# Nanobody variants against a C-type lysozyme inhibitor domain-containing protein

The target was a C-type lysozyme inhibitor domain-containing protein, or possibly one domain of it.

Target sequence: MKKLLAVAPFALLLSACATNAPITTTPETNTQPVVQSFTCEDNGQLTAAYTANGQTANLNVTLPKVGLTNAKITMEQAVSGSGARYVNNVNPKTTYDWHTKADYGIMTITSDNGQQYQVNCQL

Starting nanobody (VHH), numbered sequentially along the chain: QVQLVESGGALVQPGGSLRLSCAASGFTIKDHSMRWYRQAPGKEREWVAGISSDGSDTSYEDSVKGRFTISRDDARNTVYLQMNSLKPEDTAVYYCAKQVYIYGQPASYYWGQGTQVTVSS

This is the structural model for those sequences.
Amino acid sequence: MKKLLAVAPFALLLSACATNAPITTTPETNTQPVVQSFTCEDNGQLTAAYTANGQTANLNVTLPKVGLTNAKITMEQAVSGSGARYVNNVNPKTTYDWHTKADYGIMTITSDNGQQYQVNCQL
Amino acid sequence: QVQLVESGGALVQPGGSLRLSCAASGFTIKDHSMRWYRQAPGKEREWVAGISSDGSDTSYEDSVKGRFTISRDDARNTVYLQMNSLKPEDTAVYYCAKQVYIYGQPASYYWGQGTQVTVSS
Repeated sequence: MKKLLAVAPFALLLSACATNAPITTTPETNTQPVVQSFTCEDNGQLTAAYTANGQTANLNVTLPKVGLTNAKITMEQAVSGSGARYVNNVNPKTTYDWHTKADYGIMTITSDNGQQYQVNCQL
Repeated sequence: QVQLVESGGALVQPGGSLRLSCAASGFTIKDHSMRWYRQAPGKEREWVAGISSDGSDTSYEDSVKGRFTISRDDARNTVYLQMNSLKPEDTAVYYCAKQVYIYGQPASYYWGQGTQVTVSS
């Protein structure tokens, strides 16, 4: 004598609970400048400090190949389709273009003779 | 509407001084670099001076270095050009300018109406 217990199939329909997972992102209001430090190609370095409204980037740029050493460059936000773009051409003979997205950025320096220098930078 | 209104242009003697003002409306200058240009009769408009949004970066065309000073008063939404040691070749209409940056497009400008500076004996 050994009794076989029939196990009834339990269909647990728990799928309705999975749709209520809270997407809780608490926005941190940060009034302090965000400072980022990048390592650039050609033994370059770049620090970027952004204002809270994102309209200004304060850069400190070392790019030996173009003779920049701890150059302080204040950048104004430009319209961009992707990421963030900052420009300084306060002297129209030299345009600085800082295009950043997530953990990388691209510095482009354009001289008035049309020569361009571009480096990739990484956090 | 973005508007720039220059004032302070006058007739002055060589060696004299003037202060130009540019009153901005329709935007706040505090987040933008600002510029002065000039146009002499029969010539193209030429860049004179620029100032970054925080005022820390200023630059000048070579012929005005040491004589002209660009400054800003963000509380008054106004840009200034102090012109000292004026020369006859400084005679021009002076324009205030705000540059517009749009990705994938050439730089463009909002211009004021200009103010006439005449340096003559």

Every structure and binding effect described here was computed, not measured.

## Ser56Tyr

Per the model, Ser56Tyr probably enhanced recognition of the target relative to the starting design. In the binder's CDR2, Ser56 had donated or accepted a hydrogen bond at target Thr74, whereas the tyrosine packed against target Lys72. An aromatic ring can lie along the aliphatic part of a lysine, which may have been worth more than the small polar contact it replaced. This variant became the baseline.

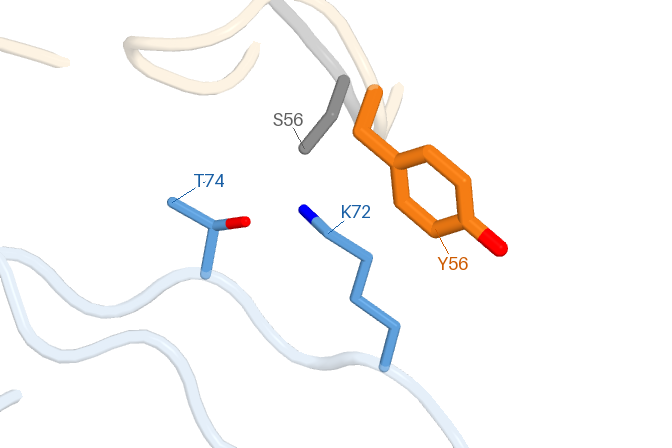
Ser56Tyr, with the old side chain in gray, the new one in orange, and target Lys72 and Thr74 in blue. The close-ups each come from a single predicted structure, whose polar contacts are dashed; the discussion ignores those that don't recur across predictions.

## Asp31Asn

Asp31Asn weakened predicted binding to the target and was not kept. Asp31, in CDR1, had rested against target Gln55. The asparagine retained that packing and added a hydrogen bond to the same residue, so the contacts did not explain the loss. Removing the negative charge may have contributed.

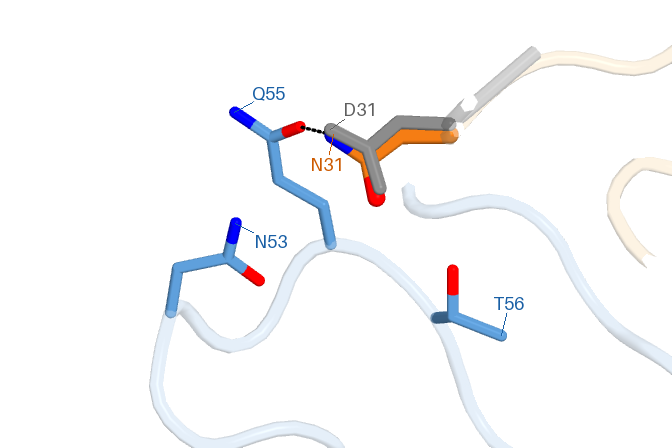
Asp31Asn beside target Asn53, Gln55 and Thr56.

## Ser33Ile

Ser33Ile, compared with the baseline, was predicted to enhance affinity for the target. This CDR1 position kept its backbone hydrogen bond to target Glu76 and traded the serine's side-chain bond for packing against target Glu76, Asn88 and Val90. The larger, nonpolar side chain probably filled space that serine had left open.

Elsewhere, binder Asp31 gained hydrogen bonds to target Asn53 and Thr56, and binder Asp57 settled against target Val90. Hydrogen bonds were lost from binder Ser59 to the target backbone at Val90 and Asn91, and from binder Tyr101 to target Asn89. The mutation joined Ser56Tyr in the baseline.

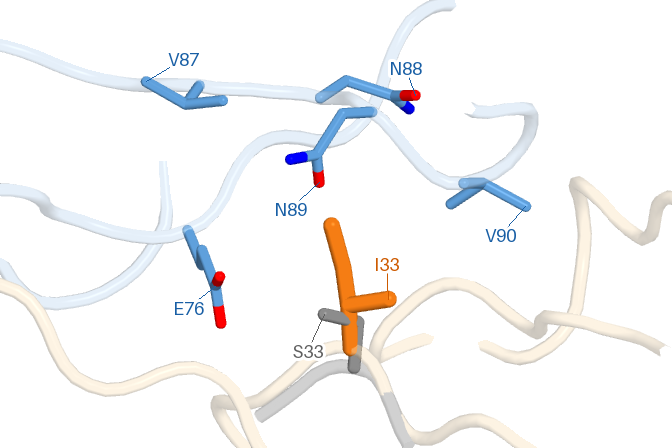
Ser33Ile among target Glu76, Val87, Asn88, Asn89 and Val90.

## His32Lys

With His32Lys, the modelled complex seemed far more loosely bound. His32, in CDR1, had only grazed target Gln55 and Glu76, while the lysine formed a hydrogen bond to Gln55. These contacts did not account for so large a drop, though a long, charged chain may have been a poor substitute for the ring within the loop. The baseline kept histidine.

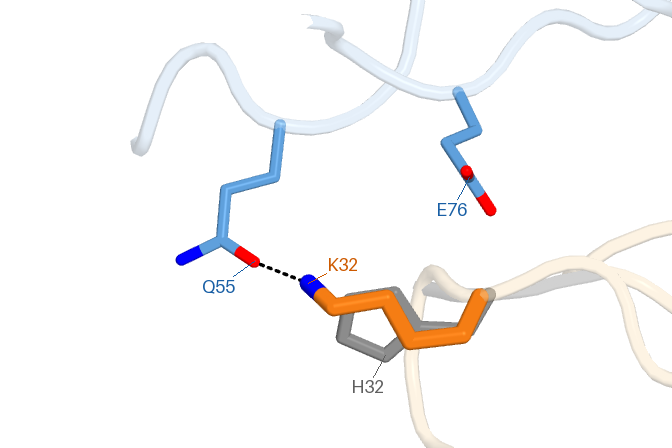
His32Lys near target Gln55 and Glu76.

## Ile33Val

Per the model, Ile33Val probably impaired recognition of the target severely. Valine, one carbon smaller, still touched target Val90 but lost isoleucine's packing on target Glu76 and Asn88, along with the backbone hydrogen bond to Glu76.

The binder also shifted on the target. Its Asp31 lost contact with target Asn53, Gln55 and Thr56, while its Ser53 formed hydrogen bonds to target Glu76 and its Arg35 met target Pro92. Isoleucine's extra reach appeared to help seat CDR1, and it was retained.

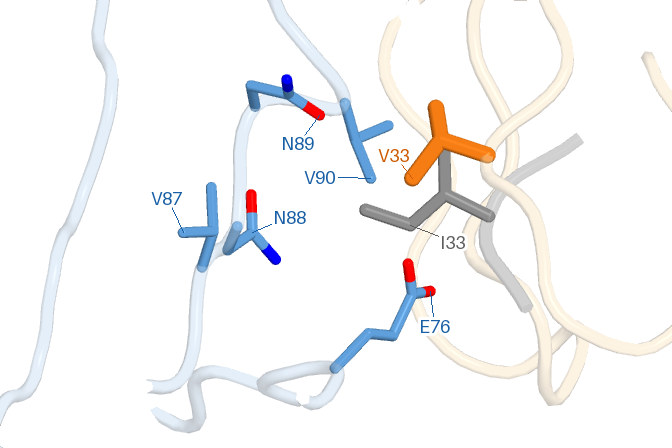
Ile33Val with target Glu76, Val87, Asn88, Asn89 and Val90.

## Asp57Glu

Asp57Glu strengthened computed binding to the target. At this CDR2 position, both acids hydrogen-bonded to target Asn88 and packed against target Val90, so no new partner explained the gain. The additional methylene may have let the carboxylate reach Asn88 with less strain. The mutation was carried forward with Ser33Ile and Ser56Tyr.

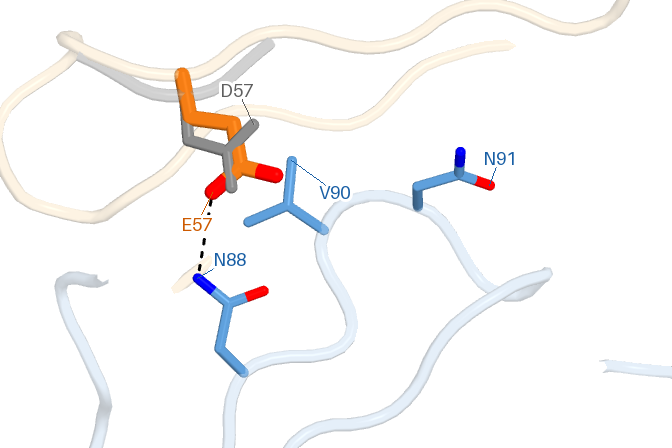
Asp57Glu beside target Asn88, Val90 and Asn91.

## Tyr101Ile

Tyr101Ile, compared with the baseline, was predicted to reduce affinity for the target. In CDR3, Tyr101 had hydrogen-bonded to target Glu76 and lain across Glu76, Ala78, Val79 and Val87. Isoleucine kept the packing on Ala78 and Val87 and made a backbone-to-backbone hydrogen bond with Val79, but it no longer engaged Glu76.

Binder His32 picked up contacts with target Glu76, and binder Arg35 bonded to the backbone of target Asn89. However, binder Ile33 and Tyr103 lost their packing on target Glu76 and Gly81, respectively. A shorter, purely nonpolar side chain apparently served only part of this mixed patch, and tyrosine stayed.

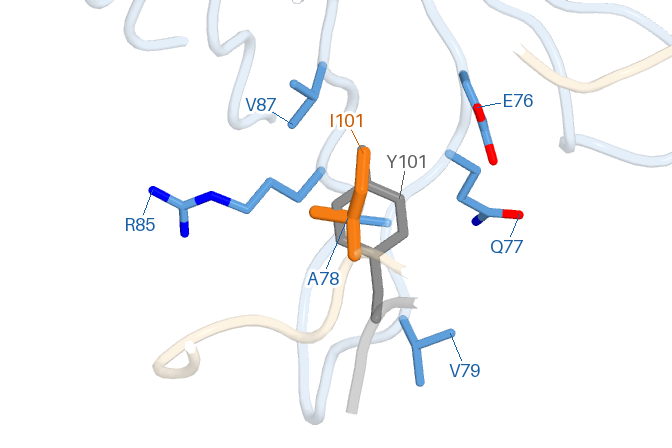
Tyr101Ile against target Glu76, Ala78, Val79, Val87 and their neighbours.

## Ile33Tyr

With Ile33Tyr, the complex seemed much more loosely bound in the prediction. Isoleucine had fitted against target Glu76, Asn88 and Val90, but the tyrosine variant could not be placed reliably. The ring was plausibly too bulky, which together with the serine and valine results suggested a narrow size window here. The baseline was unchanged.

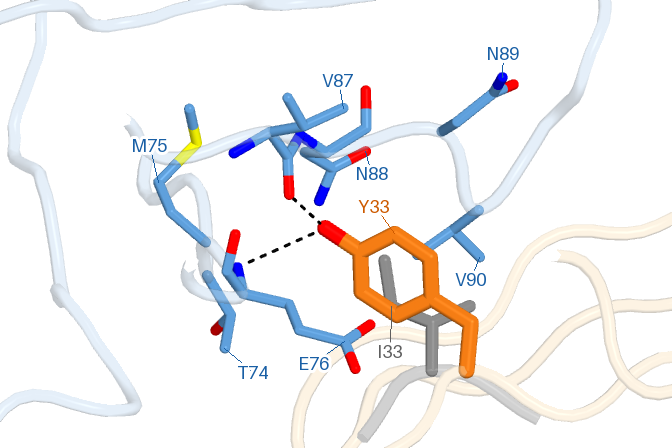
Ile33Tyr with surrounding target residues, including Thr74, Glu76, Asn88 and Val90.

## Glu57Gln

Per the model, Glu57Gln probably left recognition of the target intact. Glutamine reproduced both the hydrogen bond to target Asn88 and the packing on target Val90. Because the neutral amide did about as well as glutamate, and the shorter aspartate had done less well, length and hydrogen bonding seemed to matter more than charge. With no clear gain, the baseline kept Glu57.

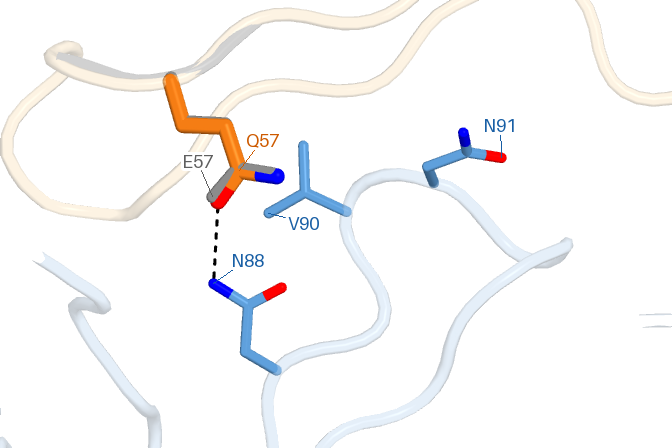
Glu57Gln next to target Asn88, Val90 and Asn91.

## Tyr109Gly

Tyr109Gly weakened modelled binding to the target and was set aside. This CDR3 tyrosine had merely brushed target Asn89, and glycine made no lasting contact. Farther away, binder Asp31 lost its hydrogen bonds to target Asn53 and Thr56, and binder Ile33 its packing on target Glu76. New contacts formed between binder His32 and target Glu76, and between binder Arg35 and the backbone of target Asn89. The tyrosine may have supported the binding loops in a way that flexible glycine could not.

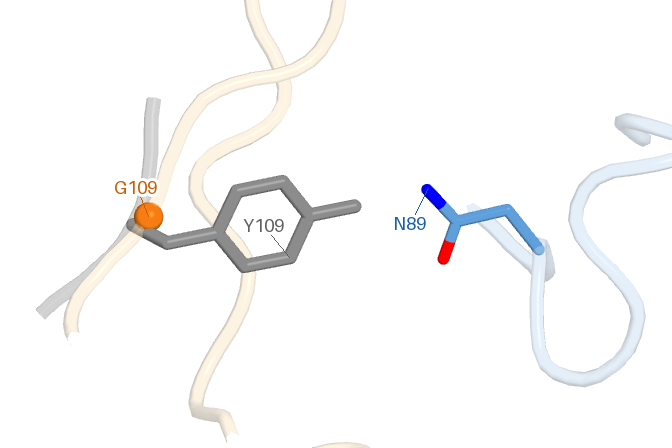
Tyr109Gly near target Asn89.

## Ser52Arg

Ser52Arg, compared with the baseline, was predicted to reduce affinity sharply. Ser52, in CDR2, had made only slight contact with target Val90, and no dependable binding geometry emerged for the arginine variant. A long, positive side chain may have lacked room or been repelled by nearby target Lys72. Serine was retained.

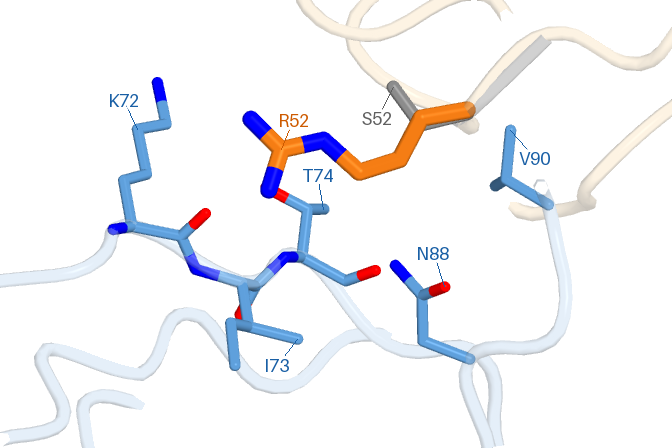
Ser52Arg laid onto the earlier design's pose, with target Lys72, Ile73, Thr74, Asn88 and Val90.

## His32Asn

With His32Asn, the predicted complex seemed far more loosely bound. Histidine's contacts with target Gln55 and Glu76 had been marginal, yet the model found no convincing placement once asparagine replaced it. Since both a longer and a smaller polar residue fared badly, the ring may have helped shape CDR1 between binder Asp31 and Ile33. His32 remained in the baseline.

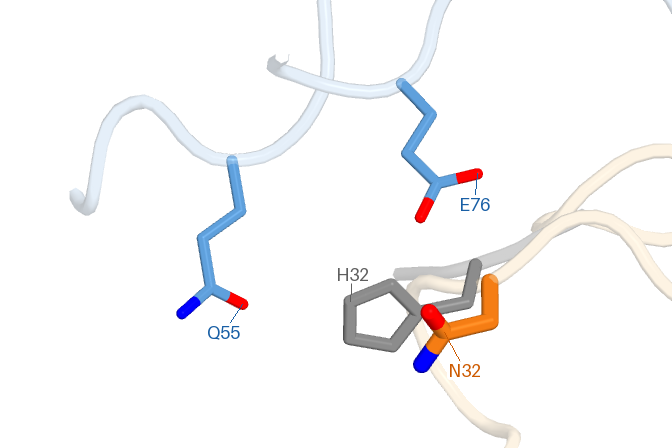
His32Asn beside target Gln55 and Glu76.

## Asp54Ser

Per the model, Asp54Ser probably impaired recognition of the target by a wide margin. In CDR2, Asp54 had formed a salt bridge with target Lys72 while hydrogen-bonding to and packing against target Thr74. The serine variant's position was too uncertain to assign contacts. Loss of the charge pair was the likeliest cause, since a short, neutral hydroxyl side chain cannot supply one. The mutation was dropped.

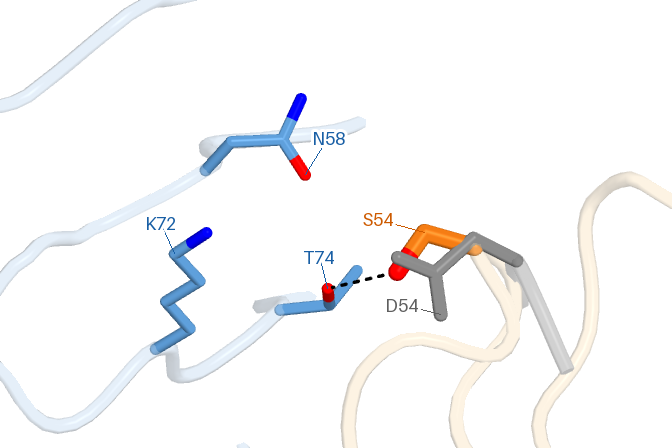
Asp54Ser with target Asn58, Lys72 and Thr74.

## Glu57Leu

Glu57Leu greatly weakened predicted binding to the target. Glutamate had combined a hydrogen bond to target Asn88 with packing on target Val90, whereas the leucine variant yielded no trustworthy complex. Of the side chains tried here, only leucine could not hydrogen-bond, which suggested that the position needed a polar tip. Glu57 stayed.

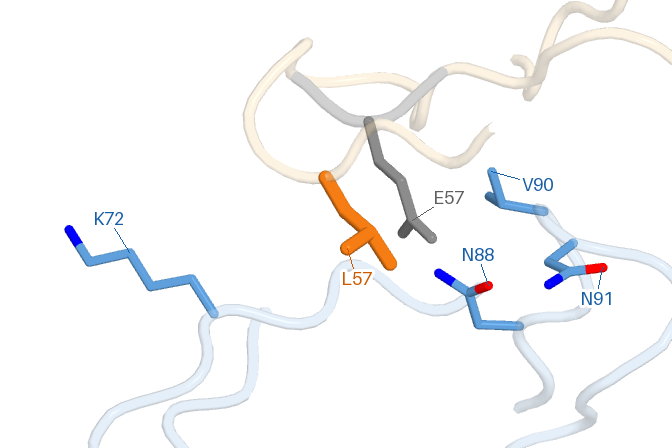
Glu57Leu among target Lys72, Asn88, Val90 and Asn91.

## Tyr101Phe

Tyr101Phe, compared with the baseline, was predicted to reduce affinity steeply and was not adopted. The ring still lay against target Glu76, Ala78 and Val79, but removing the hydroxyl cost the hydrogen bond to Glu76 and the packing on target Val87. Binder His32 gained contacts with Glu76, and binder Arg35 with the backbone of target Asn89, without making up the loss.

Both replacements of Tyr101 thus pointed to the hydroxyl as important. Isoleucine's backbone bond to target Val79 may have softened its penalty, although the contacts did not settle why phenylalanine fared worse.

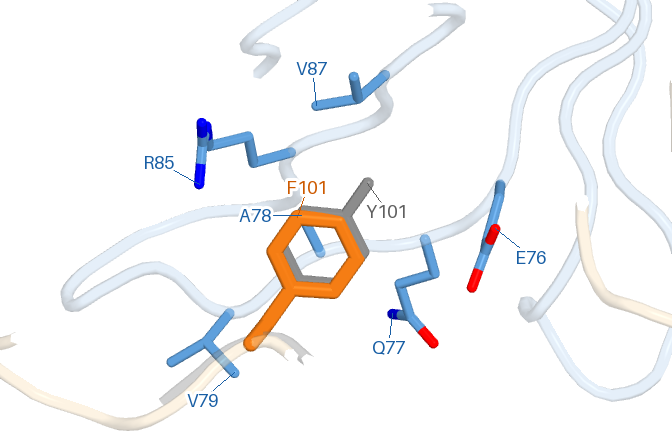
Tyr101Phe against target Glu76, Ala78, Val79, Val87 and nearby residues.

## Tyr103Ser

With Tyr103Ser, the computed complex seemed more loosely bound. This CDR3 tyrosine had covered Ser80 and Gly81 in a target loop, while serine scarcely reached target Val79. Binder His32 gained a hydrogen bond to target Glu76, and binder Arg35 gained contacts with target Asn89. Small residues leave their backbone exposed, so a broad ring probably suited this loop better. The baseline kept tyrosine.

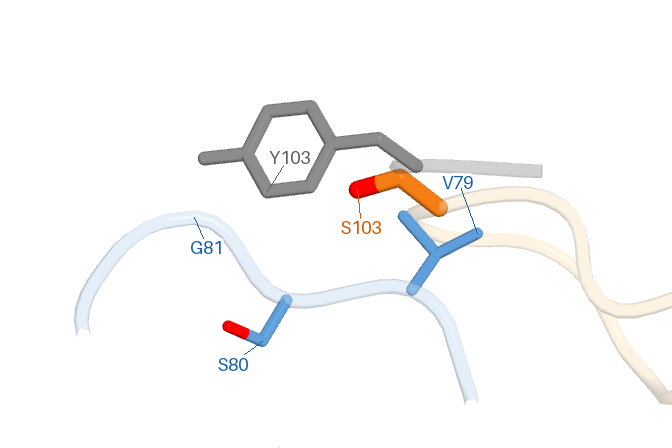
Tyr103Ser beside target Val79, Ser80 and Gly81.

## Final design: Ser33Ile, Ser56Tyr and Asp57Glu

The best design combined these three mutations. It was predicted to bind far better than the starting nanobody, and its interface was modelled with confidence.

Final sequence: QVQLVESGGALVQPGGSLRLSCAASGFTIKDHIMRWYRQAPGKEREWVAGISSDGYETSYEDSVKGRFTISRDDARNTVYLQMNSLKPEDTAVYYCAKQVYIYGQPASYYWGQGTQVTVSS

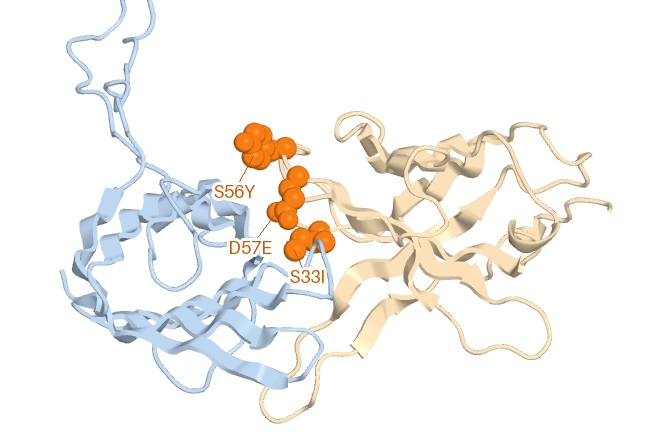
The whole final complex, with the target in pale blue, the binder in pale orange and the side chains that differ from the start as orange spheres.

## What the predictions favored

In CDR1, the predictions favored a medium-sized hydrophobic residue, Ile33, against target Glu76, Asn88 and Val90, with Asp31 facing target Asn53, Gln55 and Thr56. In CDR2, they favored acidic Asp54 and aromatic Tyr56 around target Lys72, plus glutamate or glutamine at 57 to reach target Asn88. In CDR3, they favored Tyr101, with its hydroxyl on target Glu76 and its ring on the adjacent nonpolar patch, and Tyr103 over target Ser80 and Gly81. Binder Arg35, Trp47, Ser59 and Gln99 contacted the target loop from Asn89 to Pro92 but were not varied.

The predictions disfavored shrinking or enlarging binder Ile33, putting arginine at 52, neutralizing Asp31 or Asp54, and removing the polar tip at 57 or 101 or the ring at 103. They also penalized replacing binder His32 or Tyr109, so light contact with the target did not make a position safe to change.